# A minibinder on an HxlR-type protein, side chain by side chain

We start with a 78-residue minibinder that lays one strand alongside a strand of its target, a bacterial HTH HxlR-type domain-containing protein, and rests three helices on the neighbouring surface. All structures and binding changes here are computed, not measured.

Target: MTKRSYEQLECPIARSLSVLGDQWTLMIVRDALMGIRRFEGFQKSLCISRNLLTRRLLHLVAEGLLTKEKIHGSRRYEYCPTQKCKDLLGVILAFSEWGEQWCPDPGGPLVHIRHTDSGKSVGMRPVMLDKGIEISLGEVELAHLREKDS

Starting design: GDEIRWVAAIRDDDGNLVILSEDPQEGWDEADRLIEEAREASSGDDSALGEEIRRINADMFRKYFGIDFEPWYAFLRQ

Folding the sequences together gives this model.
């Protein structure tokens, strides 16, 4: 149990899922990046129970994605995105593109993320930065950068 | 060396890849500054401040990322 659990946590995807891998976290991240800061704003946007939203927001604060800040002159708190949270924008865009393609709403999209000028779908693409050239996934390999310890 | 990055992009009508943003940090920094200014100018009306923050972020996404979240904001106002 313990040794296999530690080996699984050495995978960056597995470690990411320990933070992001529940039903609500990515939608809360999306909303925070859009500027929703108050508990009631998240609750309205997600139609989530108060108790569950409380637990999710506390989890995101504990993971360093949000800061909980008391606003001067208010009895209410704001949940503000950190740089760690802002770095998830690409993840949100990739989820949105994949979901639009493979999980479409039969009645058509109600809400979607689009390129402002063209209205085209925004996607995440692998490029070689020096060349600005898209690469194929067949040109990518998995690498182990250090040996596993026992 | 040659570093592979996942970047936000569209495909134009000819199928060519058009990269939308190389470095989003300038946009986030500008939005953070404008939000702090809005907080300092606020009379304590939480609803008005919340709307201004969302507008600042929407403008930042359009200017620095070319991304339109406005349909989502319209949905929230229903």
């Amino acid at each position: 149990m313990t040794k296999r659990s530690y080996e699984q946590l050495e995978c960056p995807i597995a470690r990411s899922l320990s933070v992001l891998g529940d039903q609500w976290t990515l939608m809360i991240v999306r909303d925070a990046l859009m500027g929703i800061r108050r508990f009631e704003g998240f609750q309205k946007s997600l139609c989530i129970s108060r108790n569950l939203l409380t637990r999710r927001l506390l989890h995101l604060v504990a993971e360093g994605l949000l800061t909980k800040e008391k606003i001067h002159g208010s009895r209410r708190y704001e949940y503000c995105p950190t740089q760690k949270c802002k770095d998830l924008l690409g993840v949100i865009l990739a989820f949105s593109e994949w979901g639009e393609q493979w999980c479409p709403d039969p009645g058509g999209p109600l809400v979607h993320i689009r390129h402002t000028d063209s209205g085209k779908s925004v996607g995440m693409r692998p490029v070689m930065l020096d060349k600005g050239i898209e690469i194929s996934l067949g040109e990518v390999e998995l690498a182990h950068l250090r040996e596993k310890d026992s | 060396g040659d570093e592979i990055r996942w970047v936000a992009a569209i495909r134009d009508d000819d199928g060519n890849l058009v990269i939308l943003s190389e470095d989003p940090q300038e946009g986030w920094d500008e939005a953070d500054r404008l939000i702090e200014e809005a907080r300092e100018a606020s009379s304590g009306d939480d609803s008005a401040l919340g709307e201004e923050i969302r507008r600042i972020n929407a403008d930042m996404f359009r200017k620095y990322f070319g991304i339109d979240f406005e349909p989502w904001y319209a949905f929230l106002r229903q």

The binder's first strand makes backbone hydrogen bonds with target Gly123, Arg125 and Val127. Its Trp28, Phe61, Phe65 and Trp72 cover target Leu33, Met34 and Leu89, and several salt bridges add to the interface. Each step modifies the best design so far, our parent sequence.

## 1. Positions 8 and 17

With methionine in place of Ala8 and proline in place of Leu17, predicted affinity holds about level. Methionine reaches target Leu93 and Met124, which alanine only grazes, while proline loses leucine's contact with target Arg125. The two effects may cancel, and neither substitution is kept.

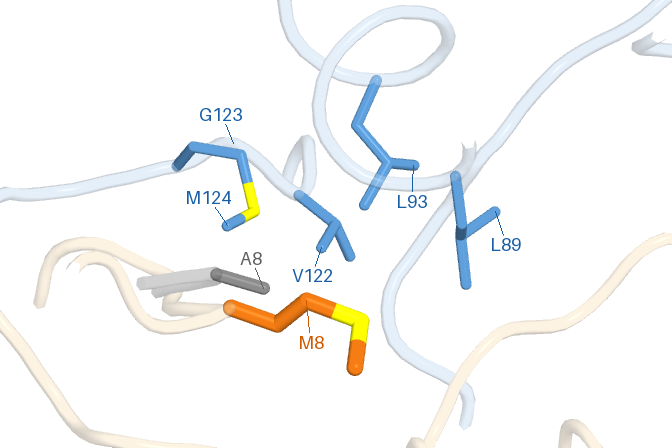
Methionine (orange) in place of Ala8 (gray), with target residues including Leu93 and Met124 in blue. Throughout, dashed lines are the polar contacts of just the one model drawn; the text goes by what most predictions agree on, which may be fewer bonds.

## 2. Positions 12 and 50

Glutamate in place of Asp12, with aspartate in place of Gly50, is expected to enhance affinity. Position 12 only brushes target Lys120 either way. Position 50 goes from no steady contact to salt bridges with target Arg38 and Arg76, so an acid facing these positive side chains is the likelier cause. Both substitutions carry forward.

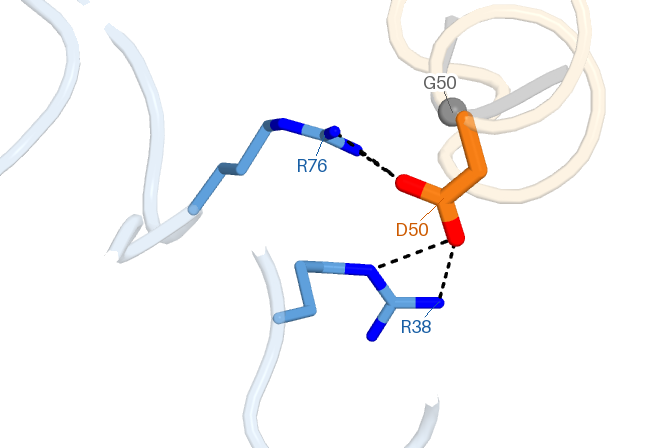
Aspartate in place of Gly50, with target Arg38 and Arg76.

## 3. Positions 3 and 8

Next come lysine in place of Glu3 and valine in place of Ala8, and predicted affinity falls. Position 3 keeps its backbone bond to target Leu129, and valine adds packing against target Leu93 and Met124. Binder Leu20 slips off target Val122, but the contacts give no clear explanation. The parent sequence stays.

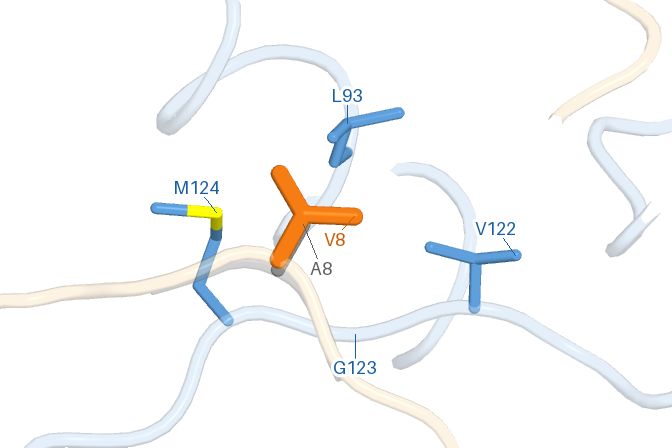
Valine in place of Ala8, with target Leu93 and Met124.

## 4. Positions 11 and 46

Glycine in place of Arg11 and leucine in place of Asp46 are expected to reduce affinity. Glycine gives up a salt bridge to target Glu134. Leucine still lies against target Arg38 and Arg76 but cannot pair with their charges, and binder Asp50 also loses its bridge to the latter. Lost charge pairing plausibly contributes, and neither is kept.

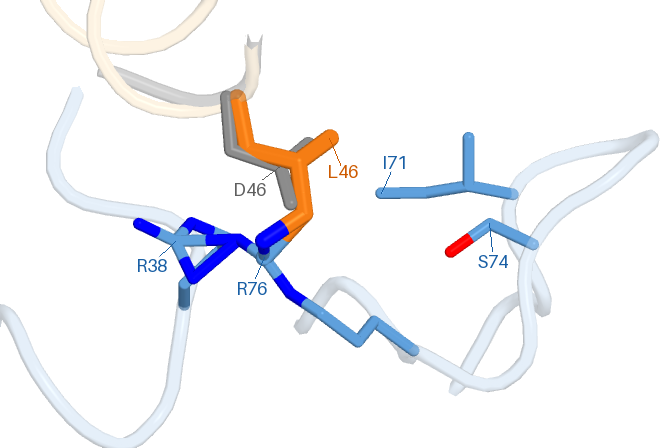
Leucine in place of Asp46, with target Arg38, Ile71 and Arg76.

## 5. Positions 49 and 73

With phenylalanine in place of Leu49 and isoleucine in place of Tyr73, predicted affinity decreases. Position 49 lets go of target Arg76, and the shorter isoleucine misses target Ile36 and Ser45, which tyrosine reaches. Either loss could matter. The parent sequence stands.

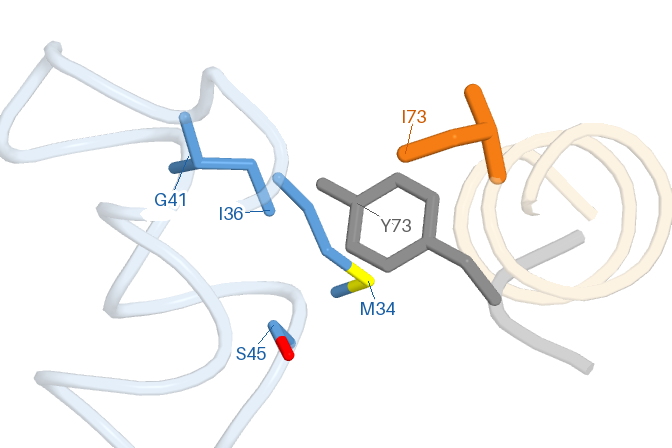
Isoleucine in place of Tyr73, with target Met34, Ile36 and Ser45.

## 6. Positions 8, 57 and 75

Now take proline in place of Ala8, threonine in place of Asn57 and leucine in place of Phe75: predicted affinity rises. Proline settles against target Met124, and leucine meets target Leu110 and Val111, where phenylalanine has no steady contact. Threonine stays on target Met34 and Gly35 but lacks asparagine's hydrogen bond to the target's Leu33 backbone. Added nonpolar packing may outweigh the bonds lost here and at binder Gly66 and Asp68. All three carry forward.

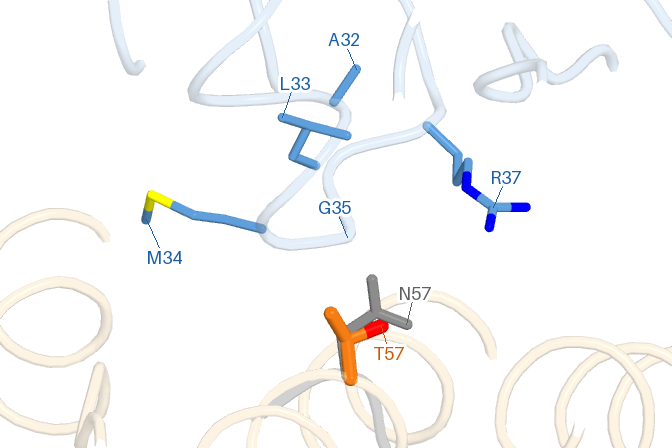
Threonine in place of Asn57, with target Leu33, Met34 and Gly35.

## 7. Positions 12 and 53

Glutamine in place of Glu12 and tyrosine in place of Ile53 leave predicted affinity about the same. Position 12 remains peripheral. Tyrosine trades contact with target Gly35 for a hydrogen bond to target Glu78, apparently an even exchange. Neither is retained.

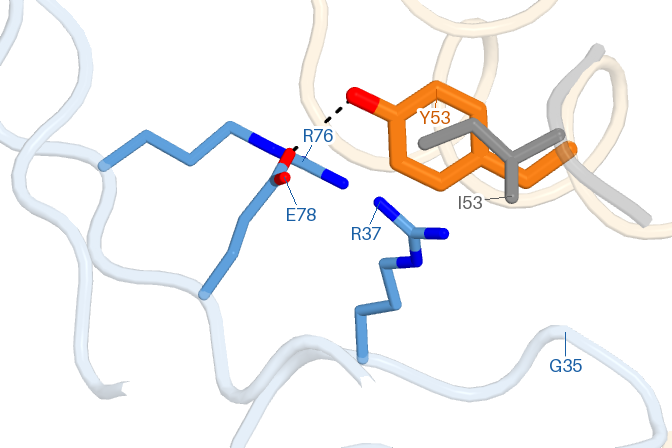
Tyrosine in place of Ile53, with target Gly35, Arg37 and Glu78.

## 8. Positions 47 and 69

With aspartate in place of Ser47 and leucine in place of Phe69, predicted affinity increases. Serine has no steady partner, whereas aspartate forms a salt bridge with target Arg38. Leucine keeps target Met34 but releases target Ile113, and binder Gly66 and Asp68 regain hydrogen bonds to target Thr116. Another acid beside the arginines plausibly helps, though its effect is not isolated. Both join the parent sequence.

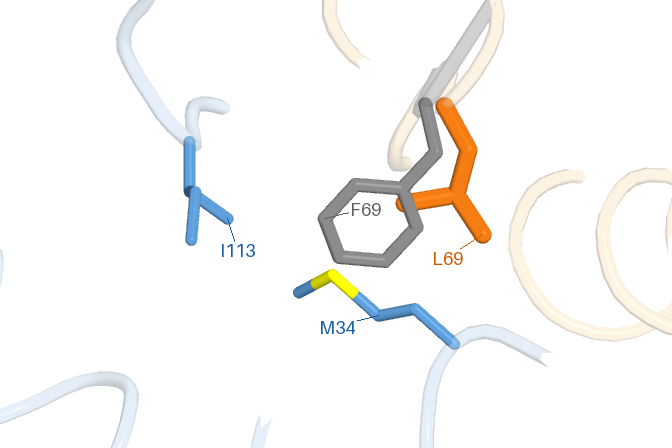
Leucine in place of Phe69, with target Met34 and Ile113.

## 9. Positions 11 and 43

Glutamate in place of both Arg11 and Ser43 makes little difference to predicted affinity. The binder's arginine pairs with target Glu134 while sitting near the like charge of target Arg125. Glutamate pairs with that Arg125 instead, so either charge finds a partner. Position 43 stays off the interface, and the parent sequence is unchanged.

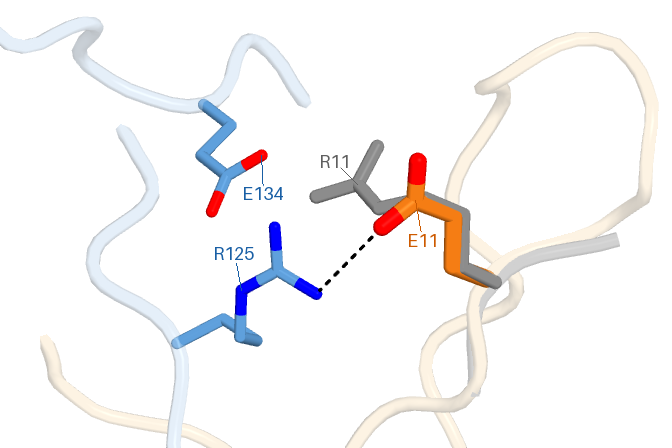
Glutamate in place of Arg11, with target Arg125 and Glu134.

## 10. Positions 20 and 32

Arginine in place of Leu20, with serine in place of Asp32, is expected to reduce affinity. Arginine abandons leucine's seat on target His115 and Val122, and neutral serine cannot sustain the salt bridge to target Lys86. Either loss might be responsible, and both substitutions are dropped.

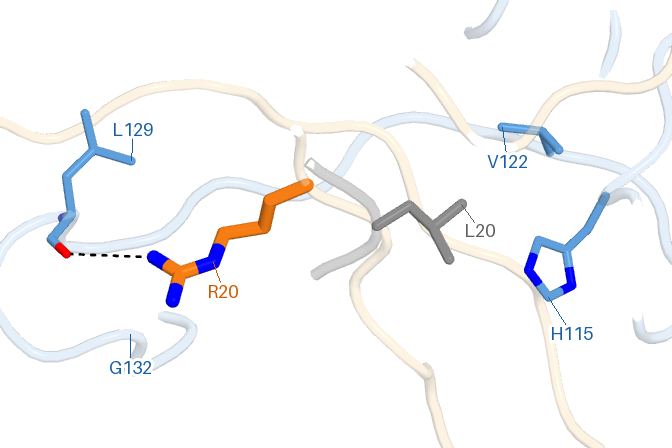
Arginine in place of Leu20, with target His115 and Val122.

## 11. Positions 53, 61 and 65

With valine in place of Ile53, methionine in place of Phe61 and asparagine in place of Phe65, predicted affinity falls sharply. Valine preserves isoleucine's contacts. Methionine loses target Leu33, while polar asparagine leaves target Met124 and scarcely reaches target Leu89. Stripping two rings from this hydrophobic surface is the probable cost. The parent sequence stays.

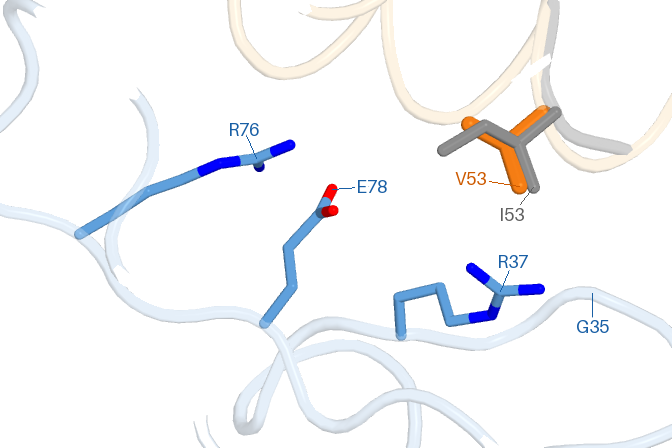
Valine in place of Ile53, with target Gly35 and Arg37.

## 12. Positions 11 and 72

Pair glutamate in place of Arg11 with phenylalanine in place of Trp72, and predicted affinity hardly moves. Glutamate again bridges to target Arg125. Phenylalanine covers target Asp31, Met34 and Ile36 as tryptophan does, suggesting that one ring suffices. Neither carries forward.

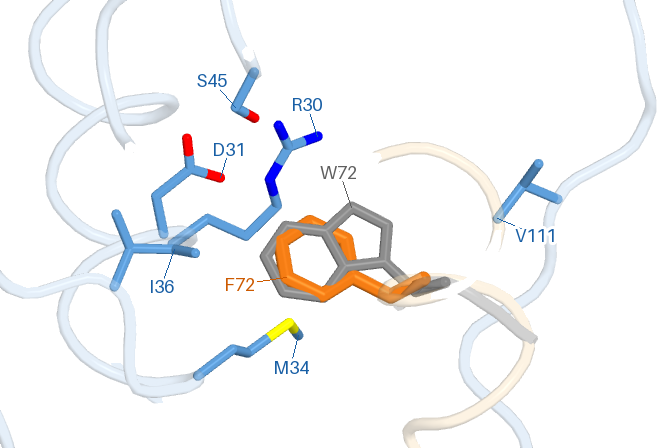
Phenylalanine in place of Trp72, with target Asp31, Met34 and Ile36.

## 13. Positions 6, 50 and 67

Leucine in place of Trp6, tyrosine in place of Asp50 and aspartate in place of Ile67 are expected to reduce affinity greatly. Leucine keeps the same strand contacts. Tyrosine gains a hydrogen bond to target Glu78 but forfeits both arginine salt bridges, and charged aspartate withdraws from the target's nonpolar Ile113 and Val122. Those last two substitutions look the most costly. None is kept.

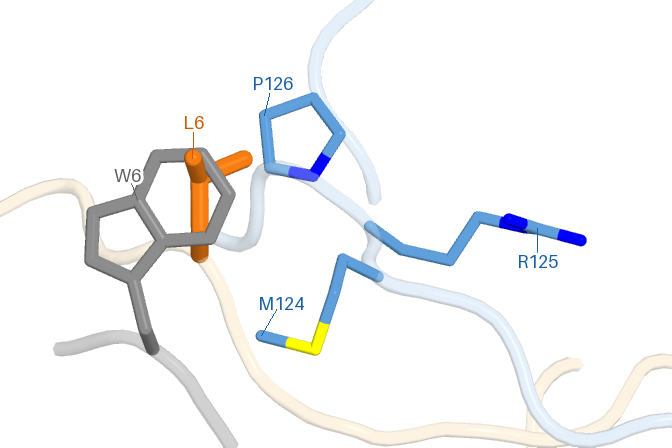
Leucine in place of Trp6, with target Met124, Arg125 and Pro126.

## 14. Positions 4 and 75

With valine in place of Ile4 and tryptophan in place of Leu75, predicted affinity is essentially unchanged. Valine holds target Pro126 but loses target Ile135. Position 75 comes off target Val111, which binder Trp72 picks up, perhaps in compensation. The parent sequence stands.

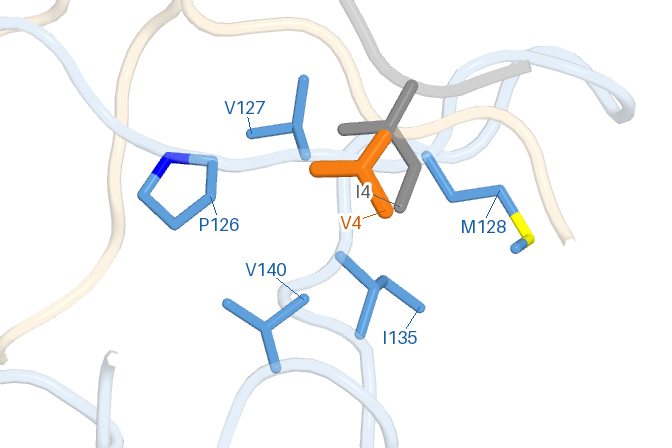
Valine in place of Ile4, with target Pro126 and Ile135.

## 15. Positions 20, 32 and 49

Here we have lysine in place of Leu20, leucine in place of Asp32 and valine in place of Leu49, and predicted affinity decreases steeply. Lysine leaves target His115 and Val122, leucine removes the salt bridge to target Lys86, and valine falls short of target Arg76. Binder Asp13 and Leu17 lose contacts too, so the damage may be cumulative. All three are dropped.

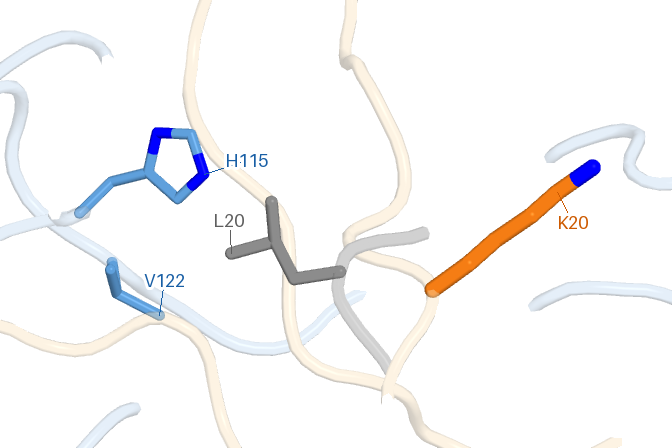
Lysine in place of Leu20, with target His115 and Val122.

## 16. Positions 28 and 67

Lysine in place of Trp28 and methionine in place of Ile67 are expected to reduce affinity substantially. Methionine maintains contact with target Ile113 and Val122, which points suspicion at position 28. There, a broad ring against target Leu33 and Lys86 gives way to a positive side chain resting on target Gln83. Neither is retained.

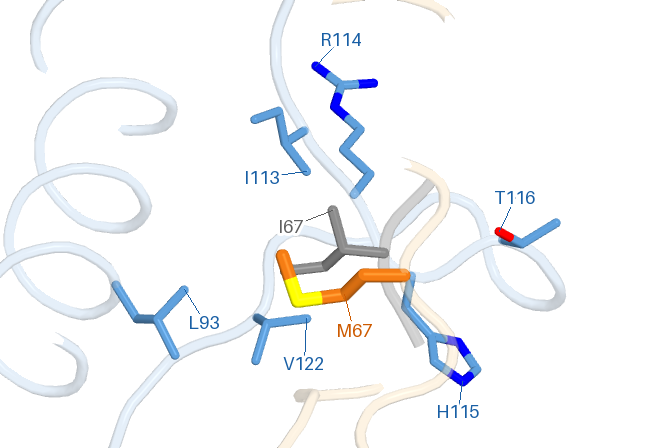
Methionine in place of Ile67, with target Ile113 and Val122.

## 17. Positions 5, 11 and 69

With glutamate in place of Arg5, leucine in place of Arg11 and valine in place of Leu69, predicted affinity falls. Positions 5 and 69 keep their contacts, but position 11 loses its bridge to target Glu134, and two hydrogen bonds to target Thr116 disappear. These polar losses may explain the decline. The parent sequence stays.

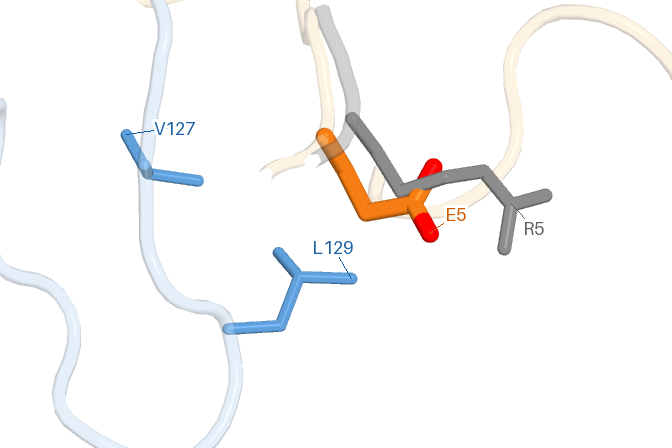
Glutamate in place of Arg5, with target Val127 and Leu129.

## 18. Positions 17 and 61

Proline in place of Leu17 and isoleucine in place of Phe61 leave predicted affinity roughly level. Proline loses target Arg125, while isoleucine leaves target Leu33 and only skims target Leu89. New strand packing by binder Val7 and Ala9 may compensate. Neither is kept, but this tolerance hints that Phe65 is the greater loss in step 11.

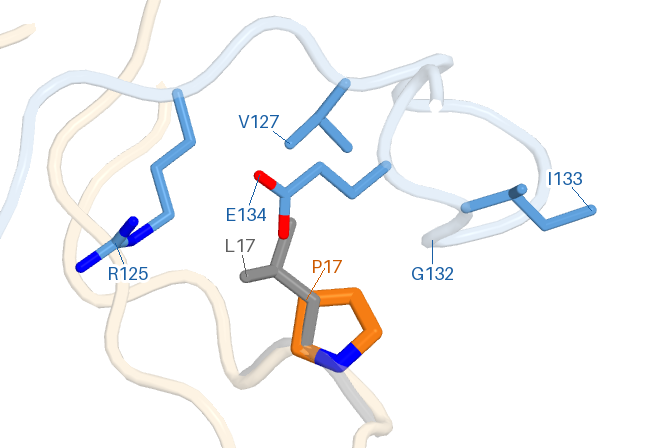
Proline in place of Leu17, with target Arg125 and Glu134.

## What this target wants

The best design is that of step 8, with predicted affinity far above the start. Its substitutions give it Pro8, Glu12, Asp47, Asp50, Thr57, Leu69 and Leu75.

Final design: GDEIRWVPAIREDDGNLVILSEDPQEGWDEADRLIEEAREASSGDDDALDEEIRRITADMFRKYFGIDLEPWYALLRQ

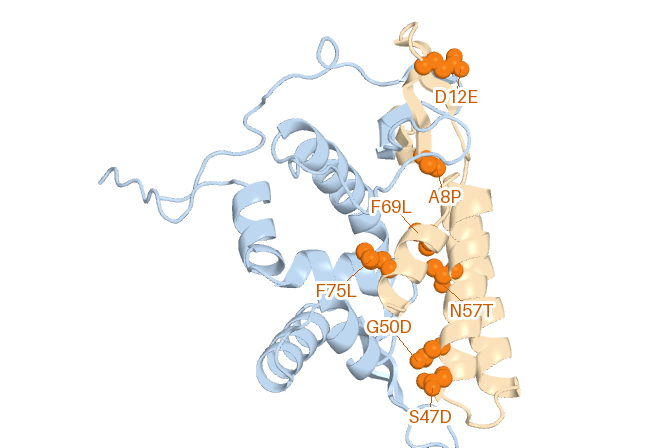
The final complex, with the target pale blue, the binder pale orange and side chains that differ from the start as orange spheres.

Because substitutions always come in groups, individual roles remain inferences. The predictions favor keeping the paired strand and placing acids at binder positions 46, 47 and 50, opposite target Arg38 and Arg76. They also favor aromatic rings at binder positions 28, 65 and 73, nonpolar side chains at 20, 49 and 67, and an acid at 32 facing target Lys86. Binder position 11 appears to accept either charge, while 53, 61 and 72 tolerate some change in size.

The predictions disfavor charged or small polar residues at binder positions 20, 28, 65 and 67, and neutral residues that break the salt bridges at 11, 32, 46 or 50. The favored binder keeps the target's hydrophobic patches covered and meets its Arg38 and Arg76 with negative charge.